# Shaping a minibinder against a STAS/SEC14 domain

A tryptophan on a target helix offered the broadest side chain of the binding site, beside a stretch of loop bearing a leucine and a short run to a proline. The target was a STAS/SEC14 domain-containing protein from Burkholderiales, and its partner was a 76-residue minibinder.

Target sequence, possibly one domain of the protein: MTKPFPPHGKYKIYCDGRLLVTEVVGPWNVEFIRDWSSAAIPLCEELKSQAPWIAVAMISGSMLATPEAMDALRKVIRNSVQHYGCIAHVLVAEPTVAGRGIVEWAFQKTYDGLSQSAFFDDYESAKAWSLALLASHPKSS

Starting binder: SSESAEPFIDFIKKTDSPENFSIALQLLLKFGVESEELFDVIVEKIEEFKDYQDPAFLAARAKFYETRERFKRENN

Structure prediction before any mutation:
């Protein structure tokens, strides 16, 4: 029996208030997206009761993802917006991260028609933007 | 358009990783990013990495040449 290929990348996922934060080291494969999204479901269920909320990915190492991983990510984004009350998806990466220029361009393509999105160099800027957006969208509960 | 190709051109010119080049090539083909300058840069990088035997790269390379030939017919 062949073992599944392990997810590439390491991650840590947690809530910072109504921000779902993932710290991730790329590159990304589809197995990573599946593993990460499964781990995210319990947190999304908690955040759903506090909707709206914002997803933040803090990326290091590489931002490149295979086309299959990008397709899987689009499905996760759609579900977060349609079923869990997410209103934006934010990427954070230092300027030197591999593949940043490509991903900044592709970021619009990935989220276009699915979610409001933004890209920042650091978490402090991303959090400030996210909190301002949330302030204009009060909690449903 | 040539504006949407700029991030790919910049990355591809600079990368010394055949693995990263292969992923970038796969992405630009998926998103339909096309320009004459981009394609010229890709041809040069393919030659640089001609010994890279990864199946996904070889498949992307074949699809790139098909795409480039179609592009040439539609734009000439």
């Amino acid at each position: 029996m062949t073992k599944p290929f392990p997810p590439h990348g390491k991650y840590k996922i947690y809530c910072d208030g109504r921000l779902l934060v993932t710290e991730v080291v790329g590159p990304w494969n589809v197995e990573f997206i599946r593993d990460w999204s499964s781990a995210a479901i319990p947190l999304c269920e908690e955040l759903k009761s506090q909707a709206p909320w914002i997803a933040v990915a803090m990326i290091s190492g590489s931002m490149l993802a295979t086309p299959e991983a990008m397709d899987a990510l689009r499905k996760v984004i759609r579900n977060s917006v349609q079923h869990y009350g997410c209103i934006a998806h934010v990427l954070v990466a230092e300027p030197t991260v591999a593949g940043r220029g490509i991903v900044e361009w592709a970021f619009q393509k990935t989220y276009d028609g699915l979610s409001q999105s933004a890209f920042f160099d650091d978490y402090e800027s991303a959090k400030a933007w996210s909190l301002a957006l949330l302030a204009s969208h009060p909690k449903s509960s | 358009s040539s504006e949407s190709a700029e991030p790919f051109i910049d990355f591809i010119k600079k990368t010394d990783s055949p693995e990263n080049f292969s992923i970038a090539l796969q992405l630009l083909l998926k998103f339909g990013v096309e320009s004459e300058e981009l394609f010229d840069v890709i041809v040069e990088k393919i030659e640089e990495f001609k010994d890279y035997q990864d199946p996904a790269f070889l498949a992307a390379r074949a699809k790139f040449y098909e795409t480039r030939e179609r592009f040439k017919r539609e734009n000439n």

All structures and binding changes here were predicted by computation, not observed in experiments.

At the start, the binder's first helix laid Pro7, Phe8 and Phe11 against target Ile102. Its second helix ran past target Leu64, Thr66 and Pro67 to Trp105, with binder Lys30 forming a salt bridge to target Asp71. Each trial made one swap in the baseline, the best design up to that point.

## The fourth helix

Trial 1 made the swap K72L, at a lysine with no steady target contact. It was predicted to improve binding and joined the baseline. The leucine made no steady contact either, although binder Phe11 gained one with target Ala98, so the benefit was probably indirect.

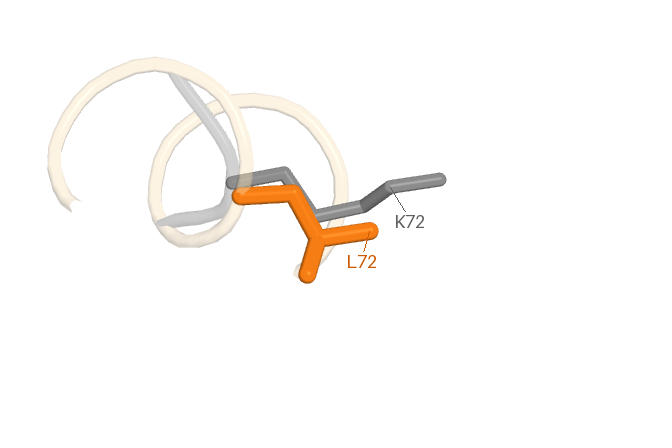
K72L, with no target residue near enough to draw; close-ups show the old side chain in gray, the new in orange and any target residues in blue. Each close-up shows one of several predicted models, with close polar atoms joined by dashes; only those that persist from model to model count as bonds in the text.

## The hydrophobic face and its borders

In trial 2, F8V replaced a first-helix phenylalanine that lay against target Ile102 and Trp105. The variant came out far behind in the prediction and could not be placed reliably on the target. Valine probably lacked the reach to span those side chains, and its branching also suits a helix poorly.

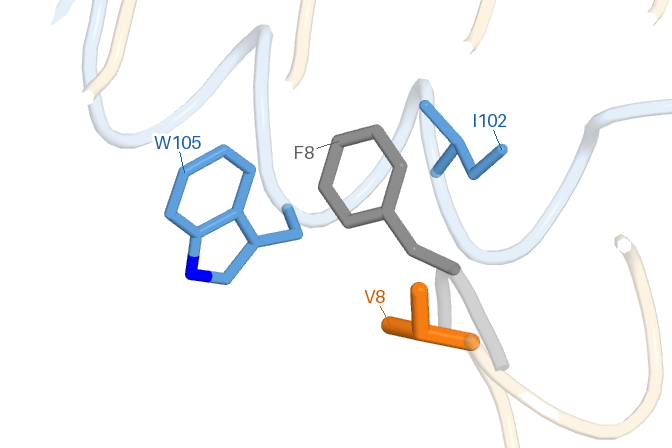
F8V laid onto the earlier pose, beside target Ile102 and Trp105.

Trial 3 introduced L27Y in the second helix, where the leucine touched target Pro67. The swap was predicted to impair binding severely. No dependable bound arrangement emerged, perhaps because the space could not accept a longer, hydroxyl-tipped ring.

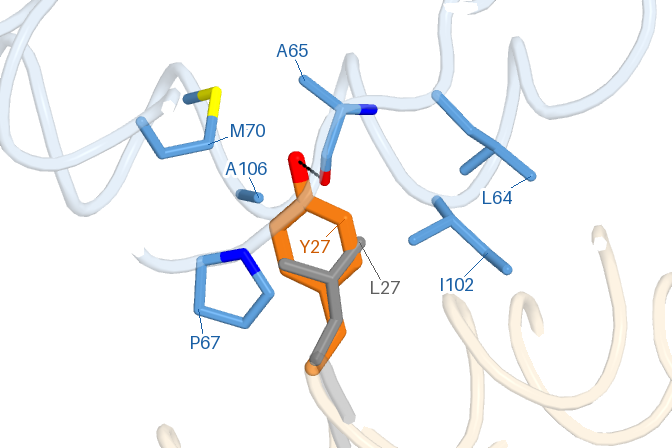
L27Y among target Leu64, Pro67, Met70 and Ile102.

Binder Glu36, on the third helix, had no lasting contact with the target when trial 4 tested E36Q. Predicted binding was essentially unchanged, and the baseline stood. The glutamine also stayed clear of the target, suggesting that this charge mattered little.

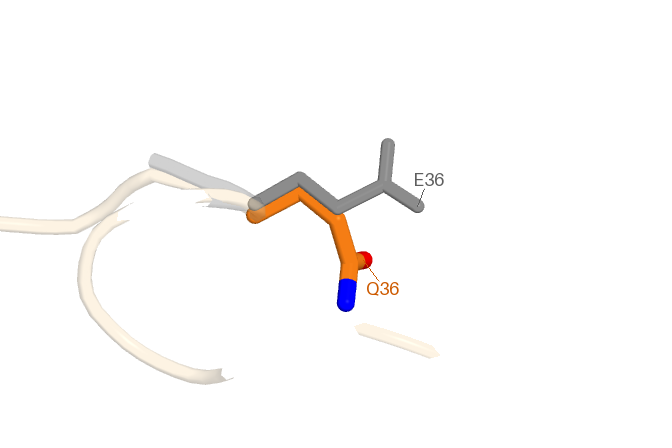
E36Q, with no target residue close enough to show.

Trial 5, F31I, altered the end of the second helix, where the phenylalanine rested on target Trp105 and Ala106. It came out behind in the prediction. Isoleucine kept the tryptophan contact but lost the alanine, so a smaller hydrophobic group apparently covered this surface less well.

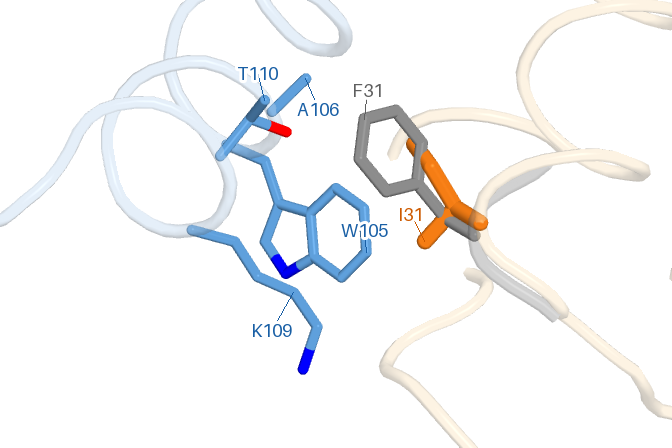
F31I facing target Trp105, Ala106, Lys109 and Thr110.

In trial 6, Q26R replaced a second-helix glutamine that leaned on target Pro67. The prediction put the variant about level with the baseline, and it was not kept. Arginine preserved that contact and added a salt bridge to target Glu68. The cost of drawing charged groups out of water may have offset their attraction.

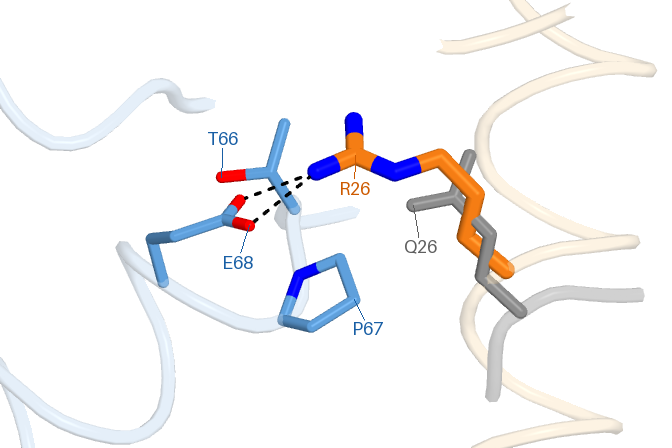
Q26R beside target Thr66, Pro67 and Glu68.

Trial 7 made I12T, at a first-helix isoleucine without a steady partner on the target. This variant came out far ahead in the prediction and became the baseline, retaining K72L. Threonine had no steady partner either, but binder Ile23 now touched target Ala65. The helices may have settled differently, though the contacts alone did not explain so large a gain.

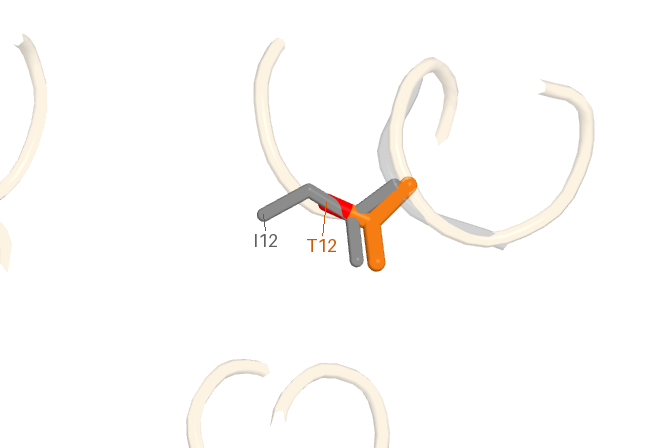
I12T, with no target residue within drawing range.

## The loop around target Leu64

Binder Asn20, on the second helix, formed a hydrogen bond to target Ser62 and lay against Leu64. Trial 8 tested N20D, which was predicted to impair binding. Aspartate kept the leucine contact but lost the hydrogen bond. Since the two side chains are nearly identical in shape, the likely cause was the added charge or the missing amide donor.

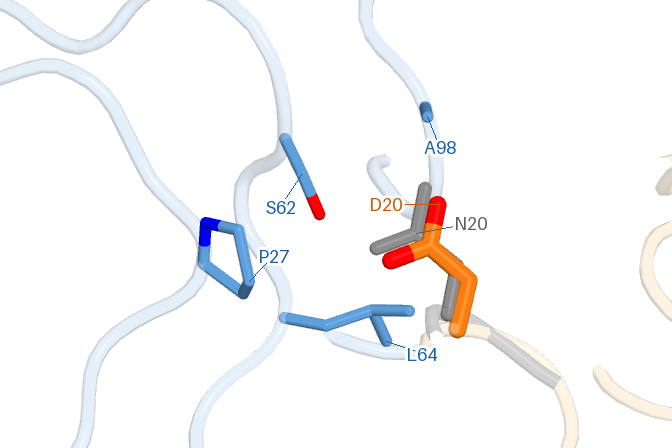
N20D near target Pro27, Ser62, Leu64 and Ala98.

Trial 9, N20F, replaced the same asparagine beside target Ser62 and Leu64. In the prediction it fell far behind. The ring touched target Pro27, Ser62, Leu64 and Ala98, but the hydrogen bond vanished and binder Ile23 lost its contact with Leu64. Wider contact apparently could not make up for a lost polar bond and a disturbed neighbor.

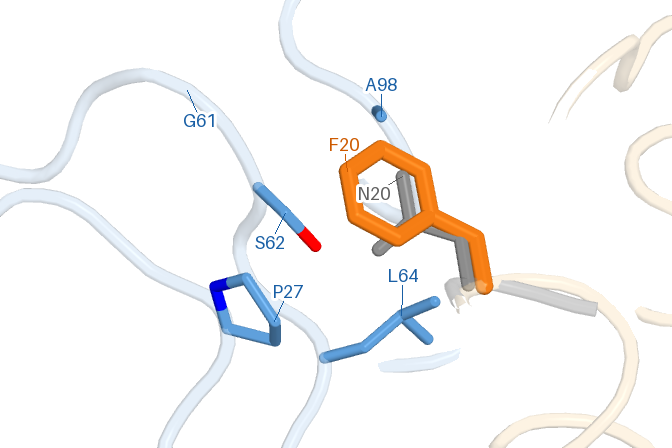
N20F with target Pro27, Gly61, Ser62, Leu64 and Ala98.

A helical turn along, binder Ile23 nestled among target Pro27, Leu64, Ala65 and Thr66. Trial 10 made I23E, and binding was predicted to be greatly impaired. The variant found no convincing placement, probably because a carboxylate is costly to bury in such a largely nonpolar spot.

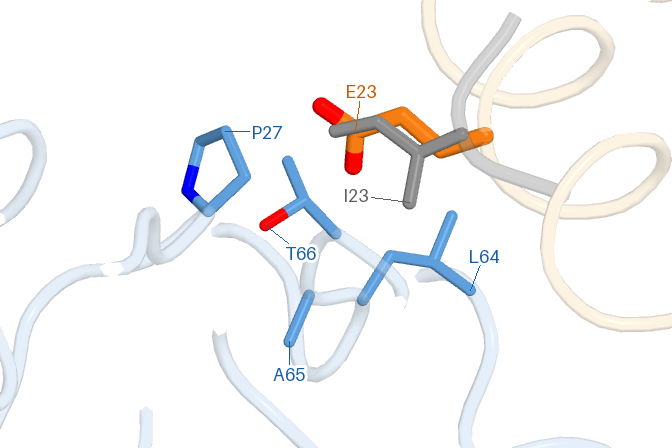
I23E among target Pro27, Leu64, Ala65 and Thr66.

With N20I, trial 11 returned to the asparagine that engaged target Ser62 and Leu64. The swap came out far behind in the prediction, leaving the bound arrangement uncertain. An isoleucine side chain cannot form a hydrogen bond, and its branched shape may also have fitted the loop badly.

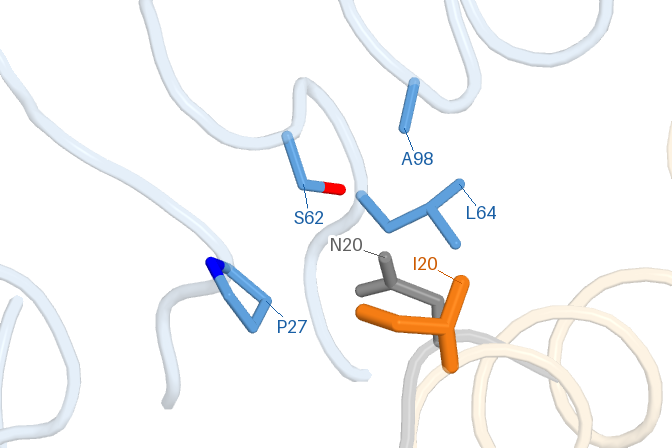
N20I beside target Pro27, Ser62, Leu64 and Ala98.

## Target Ile102, Trp105 and the adjoining loops

Trial 12 applied F11V to a first-helix ring that spanned target Leu64, Ala98, Gly99 and Ile102. It was predicted to impair binding. Valine reached only Ile102, and binder Phe31 lost contact with target Lys109. The ring had probably served to bridge the target's loops and helix.

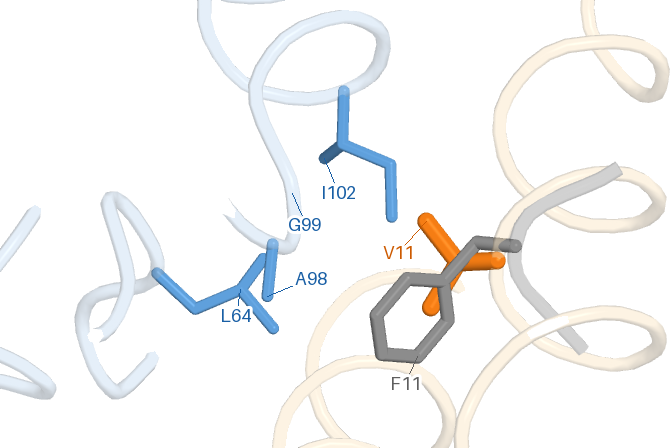
F11V opposite target Leu64, Ala98, Gly99 and Ile102.

In this baseline, binder Phe31 lay against target Trp105, Ala106 and Lys109. Trial 13 tested F31R, which came out far behind in the prediction. Arginine only grazed target Ile102 and Ala106, while binder Phe8 and Val33 both lost contact with Trp105. Whereas isoleucine had merely covered less of this patch, a charged side chain seemed to unsettle the surrounding packing.

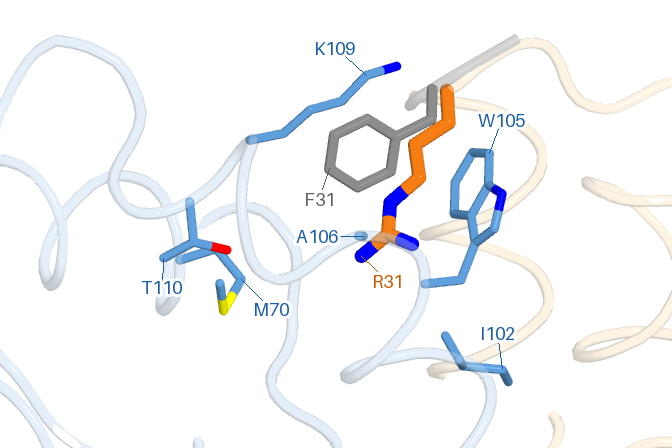
F31R near target Met70, Ile102, Trp105, Ala106 and Lys109.

Trial 14, F8Y, added a hydroxyl to the ring that met target Ile102 and Trp105. The prediction placed it behind the baseline. Tyrosine held on to Ile102 but not Trp105, perhaps because the ring shifted to accommodate its polar tip. Together with F8V, this suggested a need for both reach and nonpolar character.

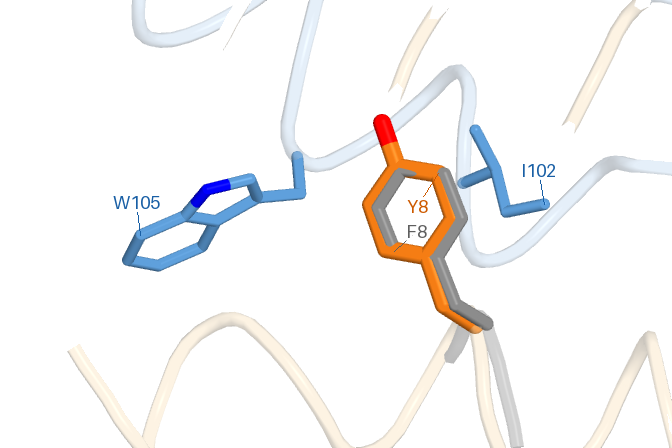
F8Y next to target Ile102 and Trp105.

In trial 15, N20K put lysine in place of the asparagine at target Ser62 and Leu64. It was predicted to impair binding sharply, and no reliable complex emerged. Acidic, basic, aromatic and aliphatic replacements had all fallen behind, pointing to a preference for a compact, neutral hydrogen-bonding group.

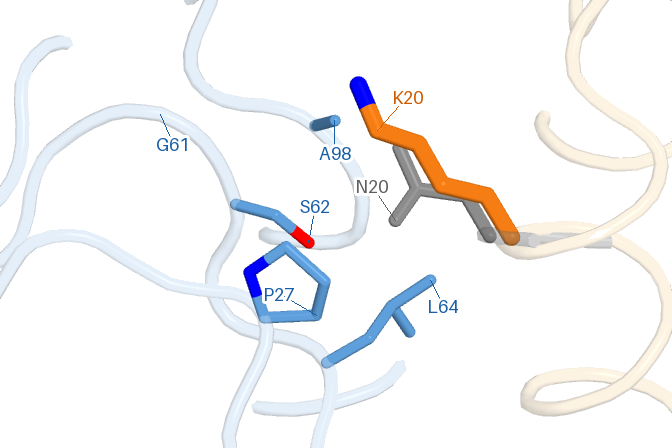
N20K with target Pro27, Gly61, Ser62, Leu64 and Ala98.

Trial 16 made F11M, at the ring covering target Leu64, Ala98, Gly99 and Ile102. This variant came out far behind in the prediction. Methionine retained only Leu64 and Ile102, and binder Phe31 again lost target Lys109. A flexible chain was probably a poor substitute for a flat ring, although the contacts did not explain why it fared worse than valine.

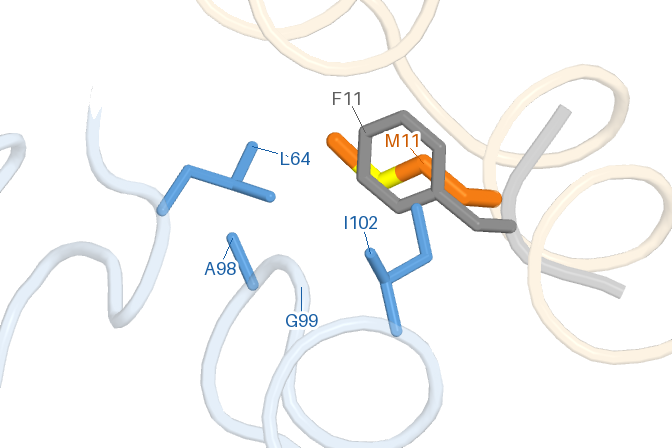
F11M facing target Leu64, Ala98, Gly99 and Ile102.

## The binder's loops

Trial 17, S35A, changed a serine between the second and third helices that had no steady target contact. Predicted binding stayed about the same, so the serine remained. Alanine likewise made no lasting contact. Binder Phe31 lost target Lys109 here too, suggesting that this loss alone did not account for the outcomes at binder position 11.

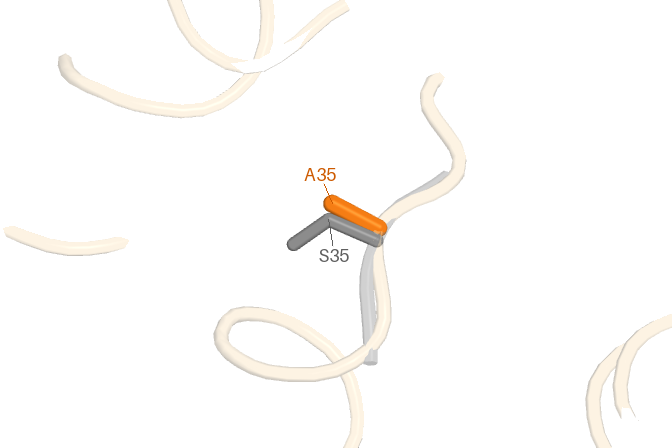
S35A, with no target residue near enough to appear.

In trial 18, S4G removed a side chain near the binder's amino terminus that rested on target Trp105. The swap was predicted to improve binding and was carried forward. Glycine only brushed the tryptophan, so closer packing at this position was an unlikely cause. Its backbone freedom may have let the loop sit more comfortably.

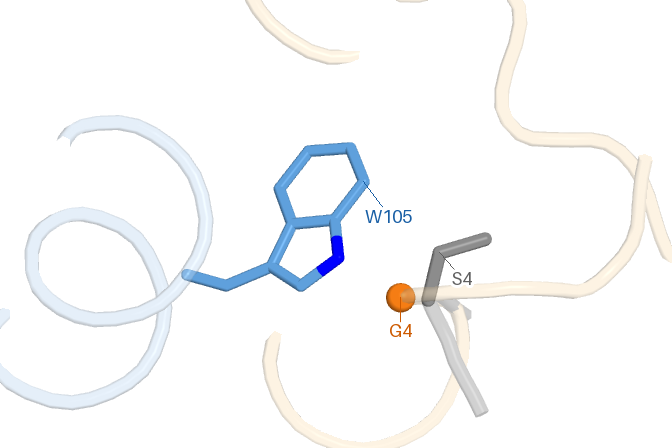
S4G beside target Trp105.

## The whole interface

The best design carried S4G/I12T/K72L. It came out far ahead of the start in the prediction, with a confidently modelled interface that included a salt bridge from binder Glu3 to target Lys109.

Final binder: SSEGAEPFIDFTKKTDSPENFSIALQLLLKFGVESEELFDVIVEKIEEFKDYQDPAFLAARAKFYETRERFLRENN

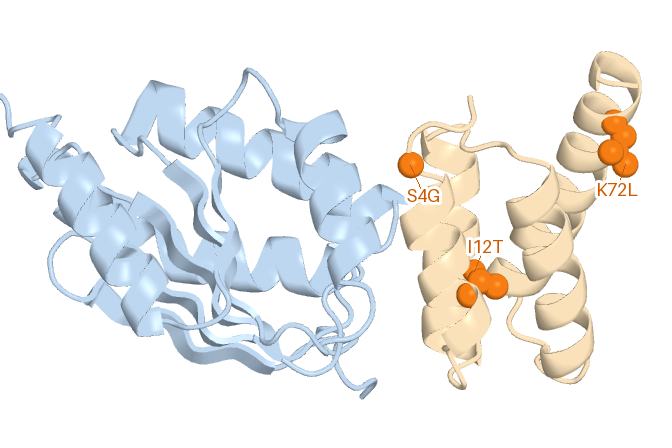
The final complex, with the target in pale blue, the binder in pale orange and the S4G/I12T/K72L sites as orange spheres.

The predictions favored a binder with phenylalanines at positions 8, 11 and 31, covering the target from Leu64 across Ile102 to Trp105. Against the target's Ser62 to Pro67 stretch, they favored a small neutral amide at binder position 20 and aliphatic side chains at 23 and 27. Salt bridges from binder Glu3 and Lys30 accompanied this packing, though neither was tested by a swap, and adding one at position 26 brought no clear gain.

The predicted improvements came from glycine at binder position 4, threonine at 12 and leucine at 72, all at the margin of the interface or outside it. Within the interface, the predictions favored preserving the fit and avoiding smaller, more flexible or more polar substitutes for the rings, charge at 20, 23 or 31, hydrophobic groups at 20, and a bulky polar ring at 27.